Designing a minibinder for a DUF6876 family protein

The target is a DUF6876 family protein from Pseudoroseomonas vastitatis.

Target sequence: MTRIDRLILHPPDVSSPKGRKEEAALMDAATLSTNLAHFTGSESIYRHWMSKSAFMTEGCMYLAENGNCLWLFDIIVSHQSNPRVRREPFQAWKLVVNEDRSAVVSVTDGNRKKPILEQLVPFTDFMLKEITIWMEGSPGQMVMMLKTER

Starting binder: MKESVKEEALEMIDIKKSDLEEVAKEEESEENKKNIIEIIELIEELREKVEKLDEDNNEDLKKLLKKFQEIYPGMGHYFKGFLADLLQFLKN

Predicted starting complex, target first:
Amino acid sequence: MTRIDRLILHPPDVSSPKGRKEEAALMDAATLSTNLAHFTGSESIYRHWMSKSAFMTEGCMYLAENGNCLWLFDIIVSHQSNPRVRREPFQAWKLVVNEDRSAVVSVTDGNRKKPILEQLVPFTDFMLKEITIWMEGSPGQMVMMLKTER
Amino acid sequence: MKESVKEEALEMIDIKKSDLEEVAKEEESEENKKNIIEIIELIEELREKVEKLDEDNNEDLKKLLKKFQEIYPGMGHYFKGFLADLLQFLKN
């Protein structure tokens, strides 16, 4: 059974999709992609700082810190009170970054191509062209994970 | 606004409030706890306005939502989806 650790780790600041510029210069896209592939399971899950029922795997914690994308997980959690999202026990969240540095965050049920919703991100410096976060569980415990960690 | 859409909006607000109440219980920082409690109070006001909403008086609600977004910019990403979803419900 995966161990749950307490995750109220951050003040509510640093919500910008730009991330932390001082640290972003230390990891490029190729290195991040290579390192993410090593996360094939998780021994611990970590509670999202603003939810009692949303959790992140070790891979998601690594991505959030090293990809400067805590804001992505904040967006995902921000939609979990919407009944049209909440009712889905499996959610496939996708971030796609456009060449003009805008991005779209969308969610599907994993079966249909039509998204349940989309949210525009006007600007991000996220270094990957896309990333998928799976979210699975029940309303009291939904776990965000990398596809390799399922 | 259709009654079914109003019911979805109220459900979303109730779920958000319940989540935040549990976060406040576990928050160790007194400053953060105070901020979360202020947000809960705004969410309660939001719920009252949505519950009494009809199509003729929803402009006051839109002003409250805008004020909510402006007061807590450091929490903007956490609330962006919630507020965007609520606004979308209110357009219908």

Every structure and every effect described here comes from computer prediction, and none has been measured.

Round 1. Ile15, in the binder's first helix, rests against the target's Ser81 and Arg86. Does p.Ile15Glu weaken predicted binding? Result: Yes, it does. The glutamate forms a salt bridge with Arg86 but lets go of Ser81, while binder Asp19 gains contact with target Lys52. Pairing opposite charges looks attractive, yet an exposed salt bridge competes with water and probably cannot repay the loss of a snug hydrophobic side chain. The starting design remains the baseline.

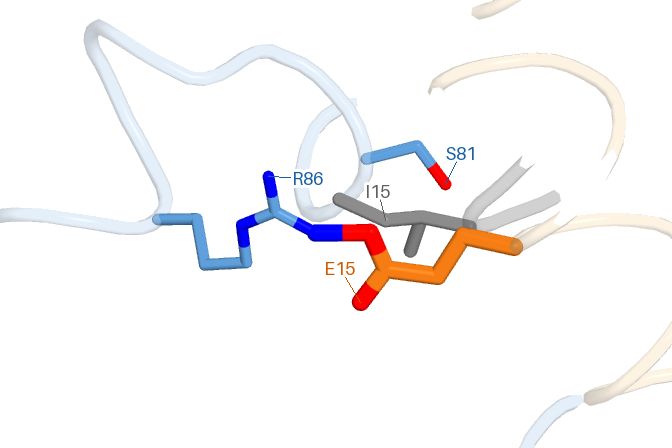
Binder p.Ile15Glu beside target Ser81 and Arg86, with the old side chain gray, the new one orange and target residues blue. Only one of the repeated predictions is pictured each time, with dashes for its possible hydrogen bonds; the description keeps to bonds found in a majority of the models.

Round 2. Besides the contacts of Ile15, the binder has a salt bridge from Glu26 to target Arg47. What does p.Ile15Arg/p.Glu26Leu do to predicted affinity? Result: It reduces it sharply, and the model cannot place the binder reliably. Arg15 would bring positive charge near target Arg86, and Leu26 cannot pair with Arg47. Either could matter, but this round cannot separate them.

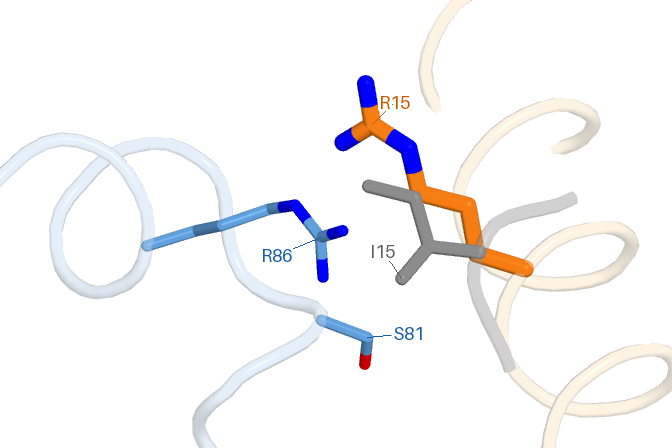
The p.Ile15Arg mutation with target Ser81 and Arg86.

Round 3. Asn32, in the binder's second helix, only grazes target Pro11 and Pro12. If the binder carried p.Asn32Phe, would its predicted binding get stronger? Result: No, it would stay about the same. The new ring meets target Trp49, and binder Phe89 picks up target Pro83. Aromatic rings often suit each other, but this pairing may be too peripheral to count, and it is not kept.

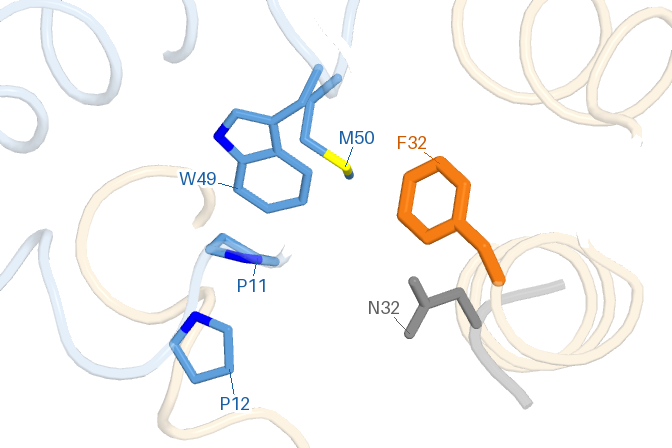
The p.Asn32Phe mutation with target Pro11, Pro12, Trp49 and Met50.

Round 4. Glu22, in the binder's first helix, lies against target Lys52. Up, down or flat: predicted binding after p.Glu22Val? Result: Flat. Valine also touches Lys52, and the contact between binder Phe89 and target Pro83 appears again. Lysine has a long hydrocarbon stem, so simple packing may serve here as well as a negative charge does.

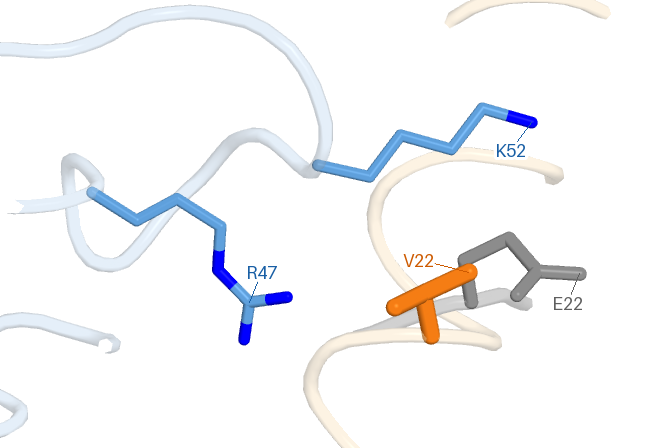
The p.Glu22Val mutation with target Arg47 and Lys52.

Round 5. Asp85, in the binder's fourth helix, nestles against target His79 and Asn82 and hydrogen-bonds to both. Is p.Asp85Pro worth synthesizing for tighter binding? Result: No, it is predicted to bind far worse, with no trustworthy arrangement of the complex. Proline cannot make those side-chain bonds, and it lacks the backbone NH that a helix needs. Both the polar contacts and the helix presenting them probably suffer.

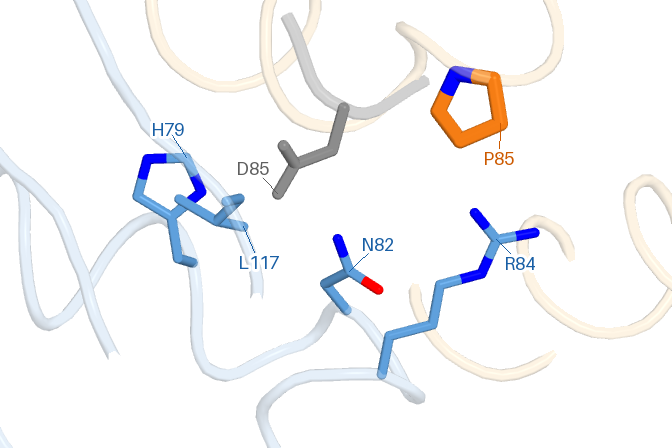
The p.Asp85Pro variant laid onto the earlier design's pose, with target His79, Asn82, Arg84 and Leu117.

Round 6. Return to binder Glu26 and its salt bridge with target Arg47. Does p.Glu26Gln weaken predicted binding? Result: No, binding looks unaffected. Glutamine, similar in shape but uncharged, just brushes Arg47, and binder Phe89 again reaches target Pro83. The bridge appears dispensable. That casts suspicion on Arg15 in round 2, although leucine at 26 has not been tested alone.

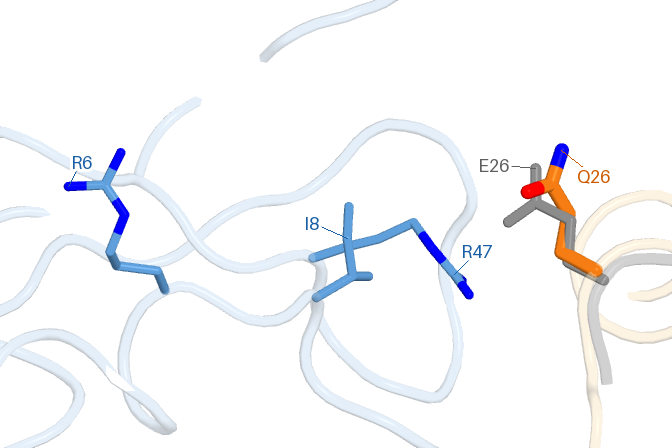
The p.Glu26Gln mutation with target Arg6, Ile8 and Arg47.

Round 7. Glu8, early in the binder's first helix, forms a salt bridge with target Arg84. What does p.Glu8Met do to predicted affinity? Result: It leaves it about where it was. The bridge goes, methionine skims target Pro83, and binder Phe89 settles against that proline too. This charge pair also seems to contribute little, and the baseline is still the starting design.

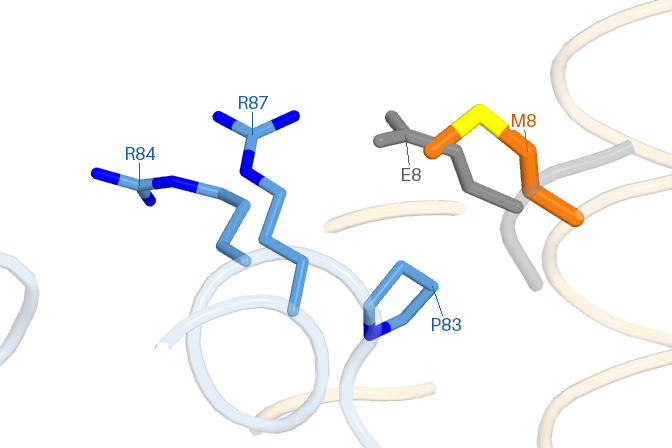
The p.Glu8Met mutation with target Pro83, Arg84 and Arg87.

Round 8. Binder Ile15 touches target Ser81 and Arg86, while Phe82, in the fourth helix, makes a backbone-to-backbone hydrogen bond with target Ser78. With p.Ile15Gln/p.Phe82Tyr, would predicted binding get stronger? Result: No, it would weaken greatly, and no dependable binding mode emerges. Glutamine makes position 15 polar. Tyrosine could in principle keep the backbone bond, but its hydroxyl might crowd a close fit. The blame cannot be divided between them.

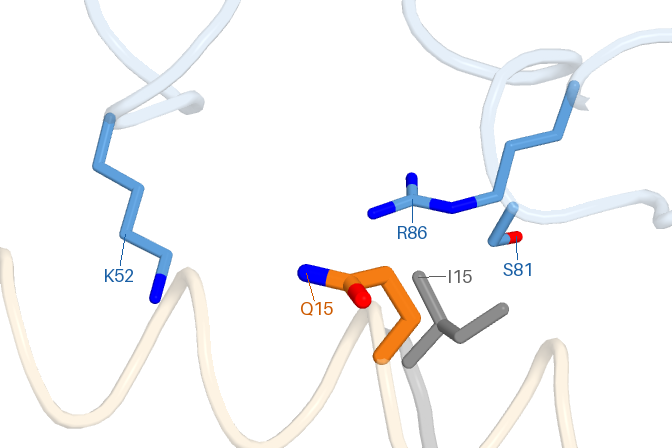
The p.Ile15Gln mutation, with the variant laid onto the earlier design's pose, beside target Lys52, Ser81 and Arg86.

Round 9. Tyr78, in the loop before the binder's fourth helix, leans on target Met50 and Val77 and hydrogen-bonds to the Met50 backbone. Up, down or flat: predicted binding after p.Tyr78Ile? Result: Up. Isoleucine gives up the hydrogen bond but holds on to Met50 and meets target Asp74. A compact, branched hydrophobe probably fits this spot better than a long ring. Binder Phe89 also gains target Pro83, but that happened in neutral rounds and is an unlikely explanation. This variant becomes the baseline.

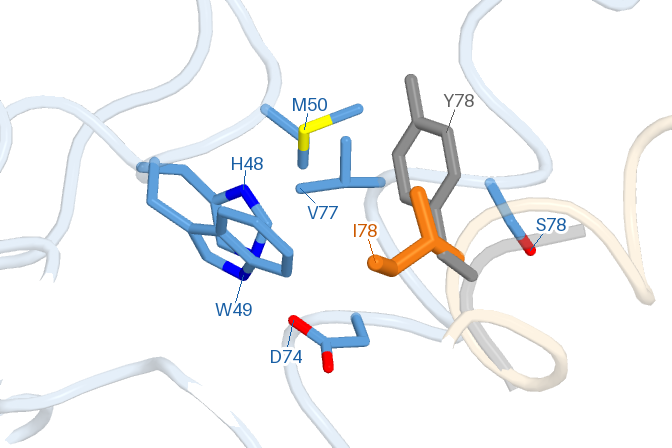
The p.Tyr78Ile mutation with target His48, Trp49, Met50, Asp74, Val77 and Ser78.

Round 10. In the binder's fourth helix, Phe82 bonds through its backbone to target Ser78, and Asp85 bonds to target His79 and Asn82. Is p.Phe82Tyr/p.Asp85Leu worth making for tighter binding? Result: No, the prediction is far worse, and the binder's placement becomes uncertain. Leucine suits a helix but cannot replace aspartate's hydrogen bonds. That fits round 5, yet Tyr82 was also present in round 8, so both mutations remain suspects.

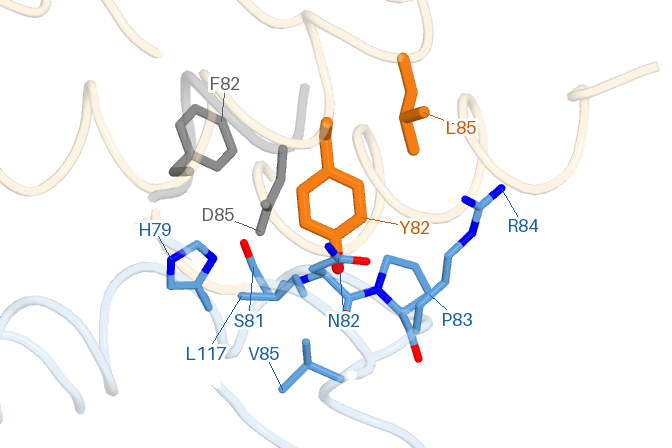
The p.Phe82Tyr/p.Asp85Leu variant laid onto the earlier design's pose, with target His79, Ser81, Asn82, Pro83, Arg84, Val85 and Leu117.

Round 11. Glu11, in the binder's first helix, sits against target Pro83. Does p.Glu11Ala weaken predicted binding? Result: Yes, it does. Alanine makes no lasting contact with the target, and the bridge from binder Glu8 to target Arg84 disappears. Since losing that bridge was tolerated in round 7, the likelier cost is the missing reach toward Pro83. Glu11 stays.

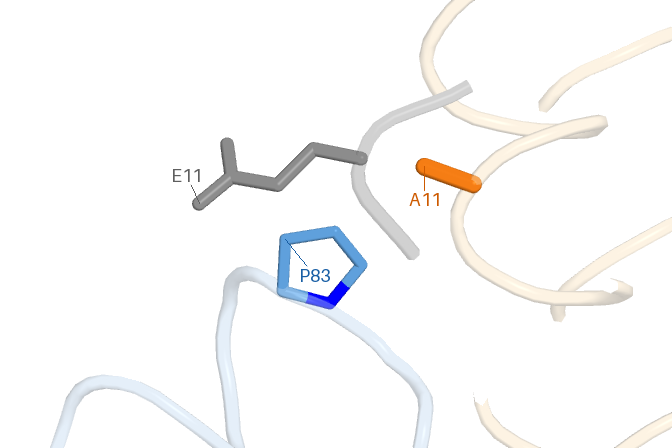
The p.Glu11Ala mutation with target Pro83.

Round 12. Binder Ile15 still lies against target Ser81 and Arg86. What does p.Ile15Val do to predicted affinity? Result: It leaves it essentially alone. Valine is a carbon shorter but keeps both contacts. Set beside glutamate in round 1, this suggests that branched, nonpolar character matters more here than exact length. With nothing gained, the baseline keeps isoleucine.

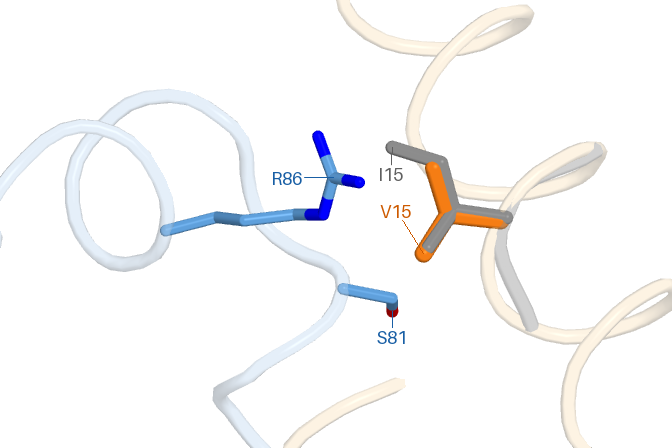
The p.Ile15Val mutation with target Ser81 and Arg86.

Round 13. Glu27, in the loop after the binder's first helix, has no consistent partner on the target. If the binder carried p.Glu27Tyr, would predicted binding get stronger? Result: No, it would stay about the same. Tyrosine makes only glancing contact with target Leu9, Trp49 and Met50. Being near a hydrophobic patch is probably of little use unless the ring settles into it.

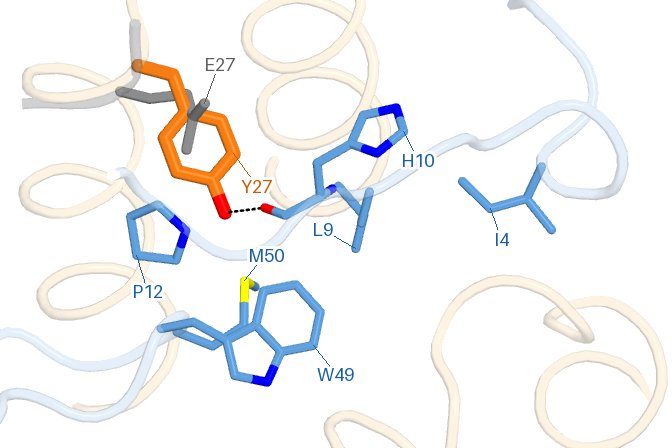
The p.Glu27Tyr mutation with target Ile4, Leu9, His10, Pro12, Trp49 and Met50.

Round 14. Binder Glu11 touches target Pro83, and a turn further along, Ile15 touches target Ser81 and Arg86. Up, down or flat: predicted binding after p.Glu11Phe/p.Ile15Glu? Result: Down. Phe11 moves over to Arg86, while Glu15 retains only a faint touch on Ser81. Binder His77 gains target Ile75, but binder Glu8 and Lys16 lose target Arg84 and Ser81, respectively. Glu15 was already unfavorable alone, so we can say only that Phe11 does not rescue it.

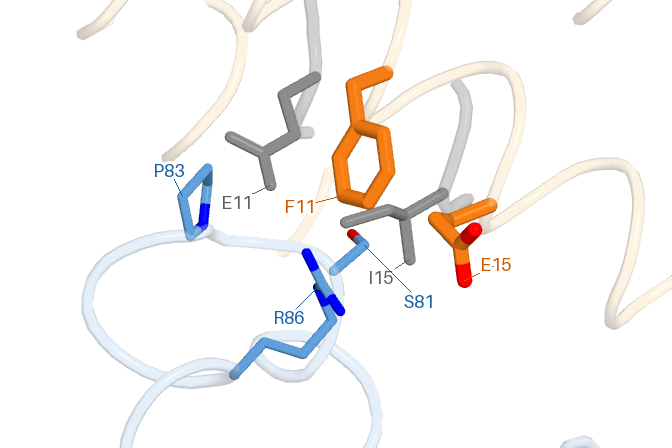
The p.Glu11Phe/p.Ile15Glu mutations with target Ser81, Pro83 and Arg86.

Round 15. Asn35, in the binder's second helix, has no regular target contact, and Gly74, in the third, grazes target Leu9. Is p.Asn35Ser/p.Gly74Lys worth synthesizing for tighter binding? Result: Yes, on the prediction it likely is. Ser35 lightly touches target Leu7, and Lys74 brushes target Ile4 and Asp5. The firmer gains lie elsewhere: binder Ile39, Leu42 and His77 now meet target Leu7, Ile4 and Ile75, respectively, although binder Lys16 loses target Ser81. The benefit plausibly comes from hydrophobic packing against the target's N-terminal helix. Neither mutation can be credited alone, and both enter the baseline.

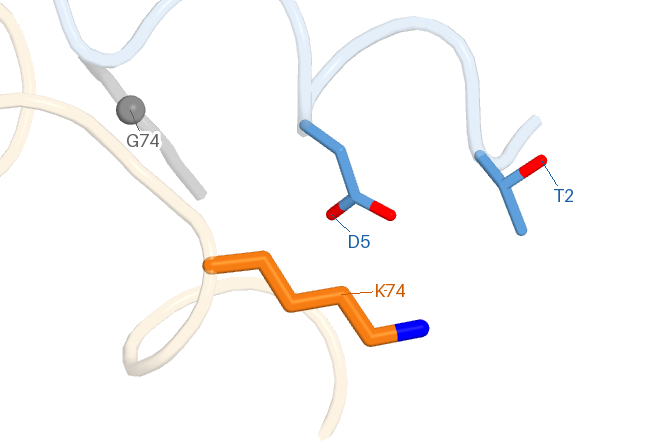
The p.Gly74Lys mutation, with the old binder laid onto the new pose, beside target Thr2 and Asp5.

Round 16. In this baseline, binder Ile15 keeps its contacts with target Ser81 and Arg86. Does p.Ile15Val weaken predicted binding now? Result: No, binding looks unaffected. Valine again holds both partners. Binder Lys16 regains Ser81, and binder Glu26 loses its bridge to target Arg47, further suggesting that the bridge is optional. Isoleucine stays.

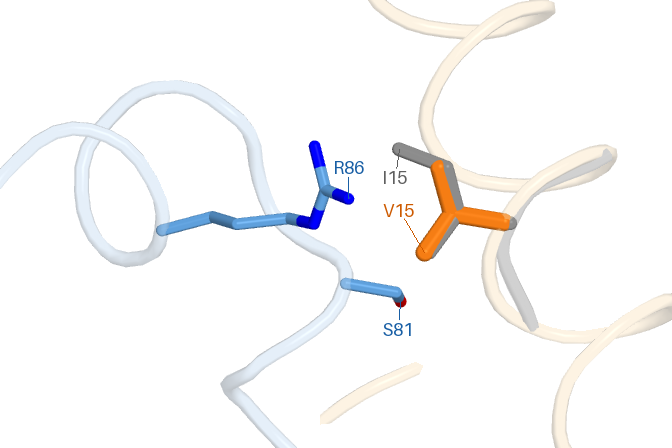
The p.Ile15Val mutation with target Ser81 and Arg86.

Round 17. Binder Lys16, in the first helix, skims target Val77, Ser78 and Ser81, while binder Ser35 skims target Leu7. What does p.Lys16Phe/p.Ser35Met do to predicted affinity? Result: It reduces it. Phe16 finds target Met50, Met35 finds no steady partner, and the binder shifts. Binder Glu8, Glu11 and Leu20 gain target Arg87, Pro83 and Met50, respectively. However, binder Asp19 loses its hydrogen bond to the target's Lys52 backbone, and binder Val23 and Ile36 leave target Ser51 and Met50. Added bulk at either position may unseat the binder from this loop.

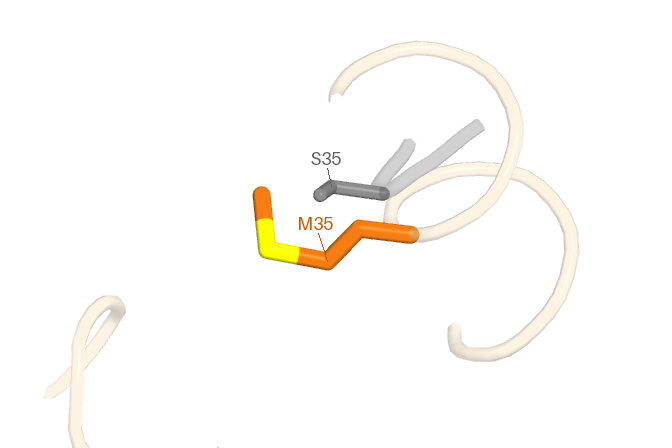
The p.Ser35Met mutation, with the old binder laid onto the new pose and no target residue close enough to draw.

Round 18. Gly76, in the loop before the binder's fourth helix, makes no persistent target contact. With p.Gly76Ala, would predicted binding get stronger? Result: No, it would weaken instead. Alanine has no steady partner either. Binder Glu11 and Lys16 gain target Pro83 and Ser81, but binder Ile39 and Leu42 lose target Leu7 and Ile4, undoing packing won in round 15. Glycine may permit a backbone turn that supports this arrangement, so it is kept.

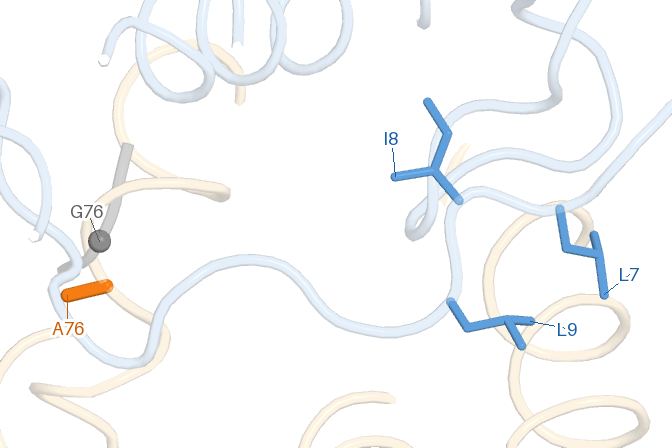
The p.Gly76Ala mutation with target Leu7, Ile8 and Leu9.

The best design is the round 15 baseline, carrying p.Asn35Ser/p.Gly74Lys/p.Tyr78Ile. It is predicted to bind far better than the starting design, with a confidently modelled interface.

Final binder: MKESVKEEALEMIDIKKSDLEEVAKEEESEENKKSIIEIIELIEELREKVEKLDEDNNEDLKKLLKKFQEIYPKMGHIFKGFLADLLQFLKN

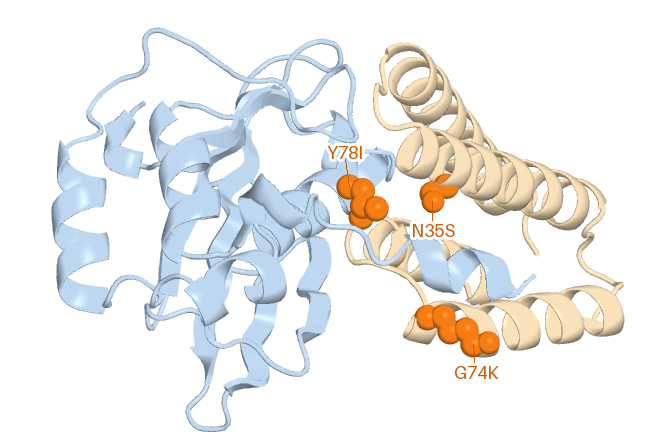
The whole final complex, with the target pale blue, the binder pale orange and side chains that differ from the start as orange spheres.

What does this target want? The predictions favor close hydrophobic packing around a polar anchor. Binder position 78 does better with isoleucine, which covers target Met50, Asp74 and Val77, and position 15 suits isoleucine or valine against target Ser81 and Arg86. Binder Ile39, Leu42, Ile71 and Met75 cover target Ile4 and Leu7, an arrangement favored with Ser35 and Lys74 together and Gly76 retained. The anchor is binder Asp85, bonded to target His79 and Asn82, alongside backbone bonds from binder Gly81 and Phe82 to target Ser78. Binder Asp19, Val23 and Ile36 hold the target's loop from Met50 to Lys52, while Met12, His77 and Phe89 add packing, though none of these was mutated.

The predictions argue against glutamate at binder position 15, proline at 85 and alanine at 11 or 76. Arginine or glutamine at 15, tyrosine at 82, leucine at 85 and added bulk at 16 or 35 are suspect, but were tried only in combinations. The charges at 8, 22 and 26 each look replaceable, and aromatic rings at 27 or 32 bring no predicted gain.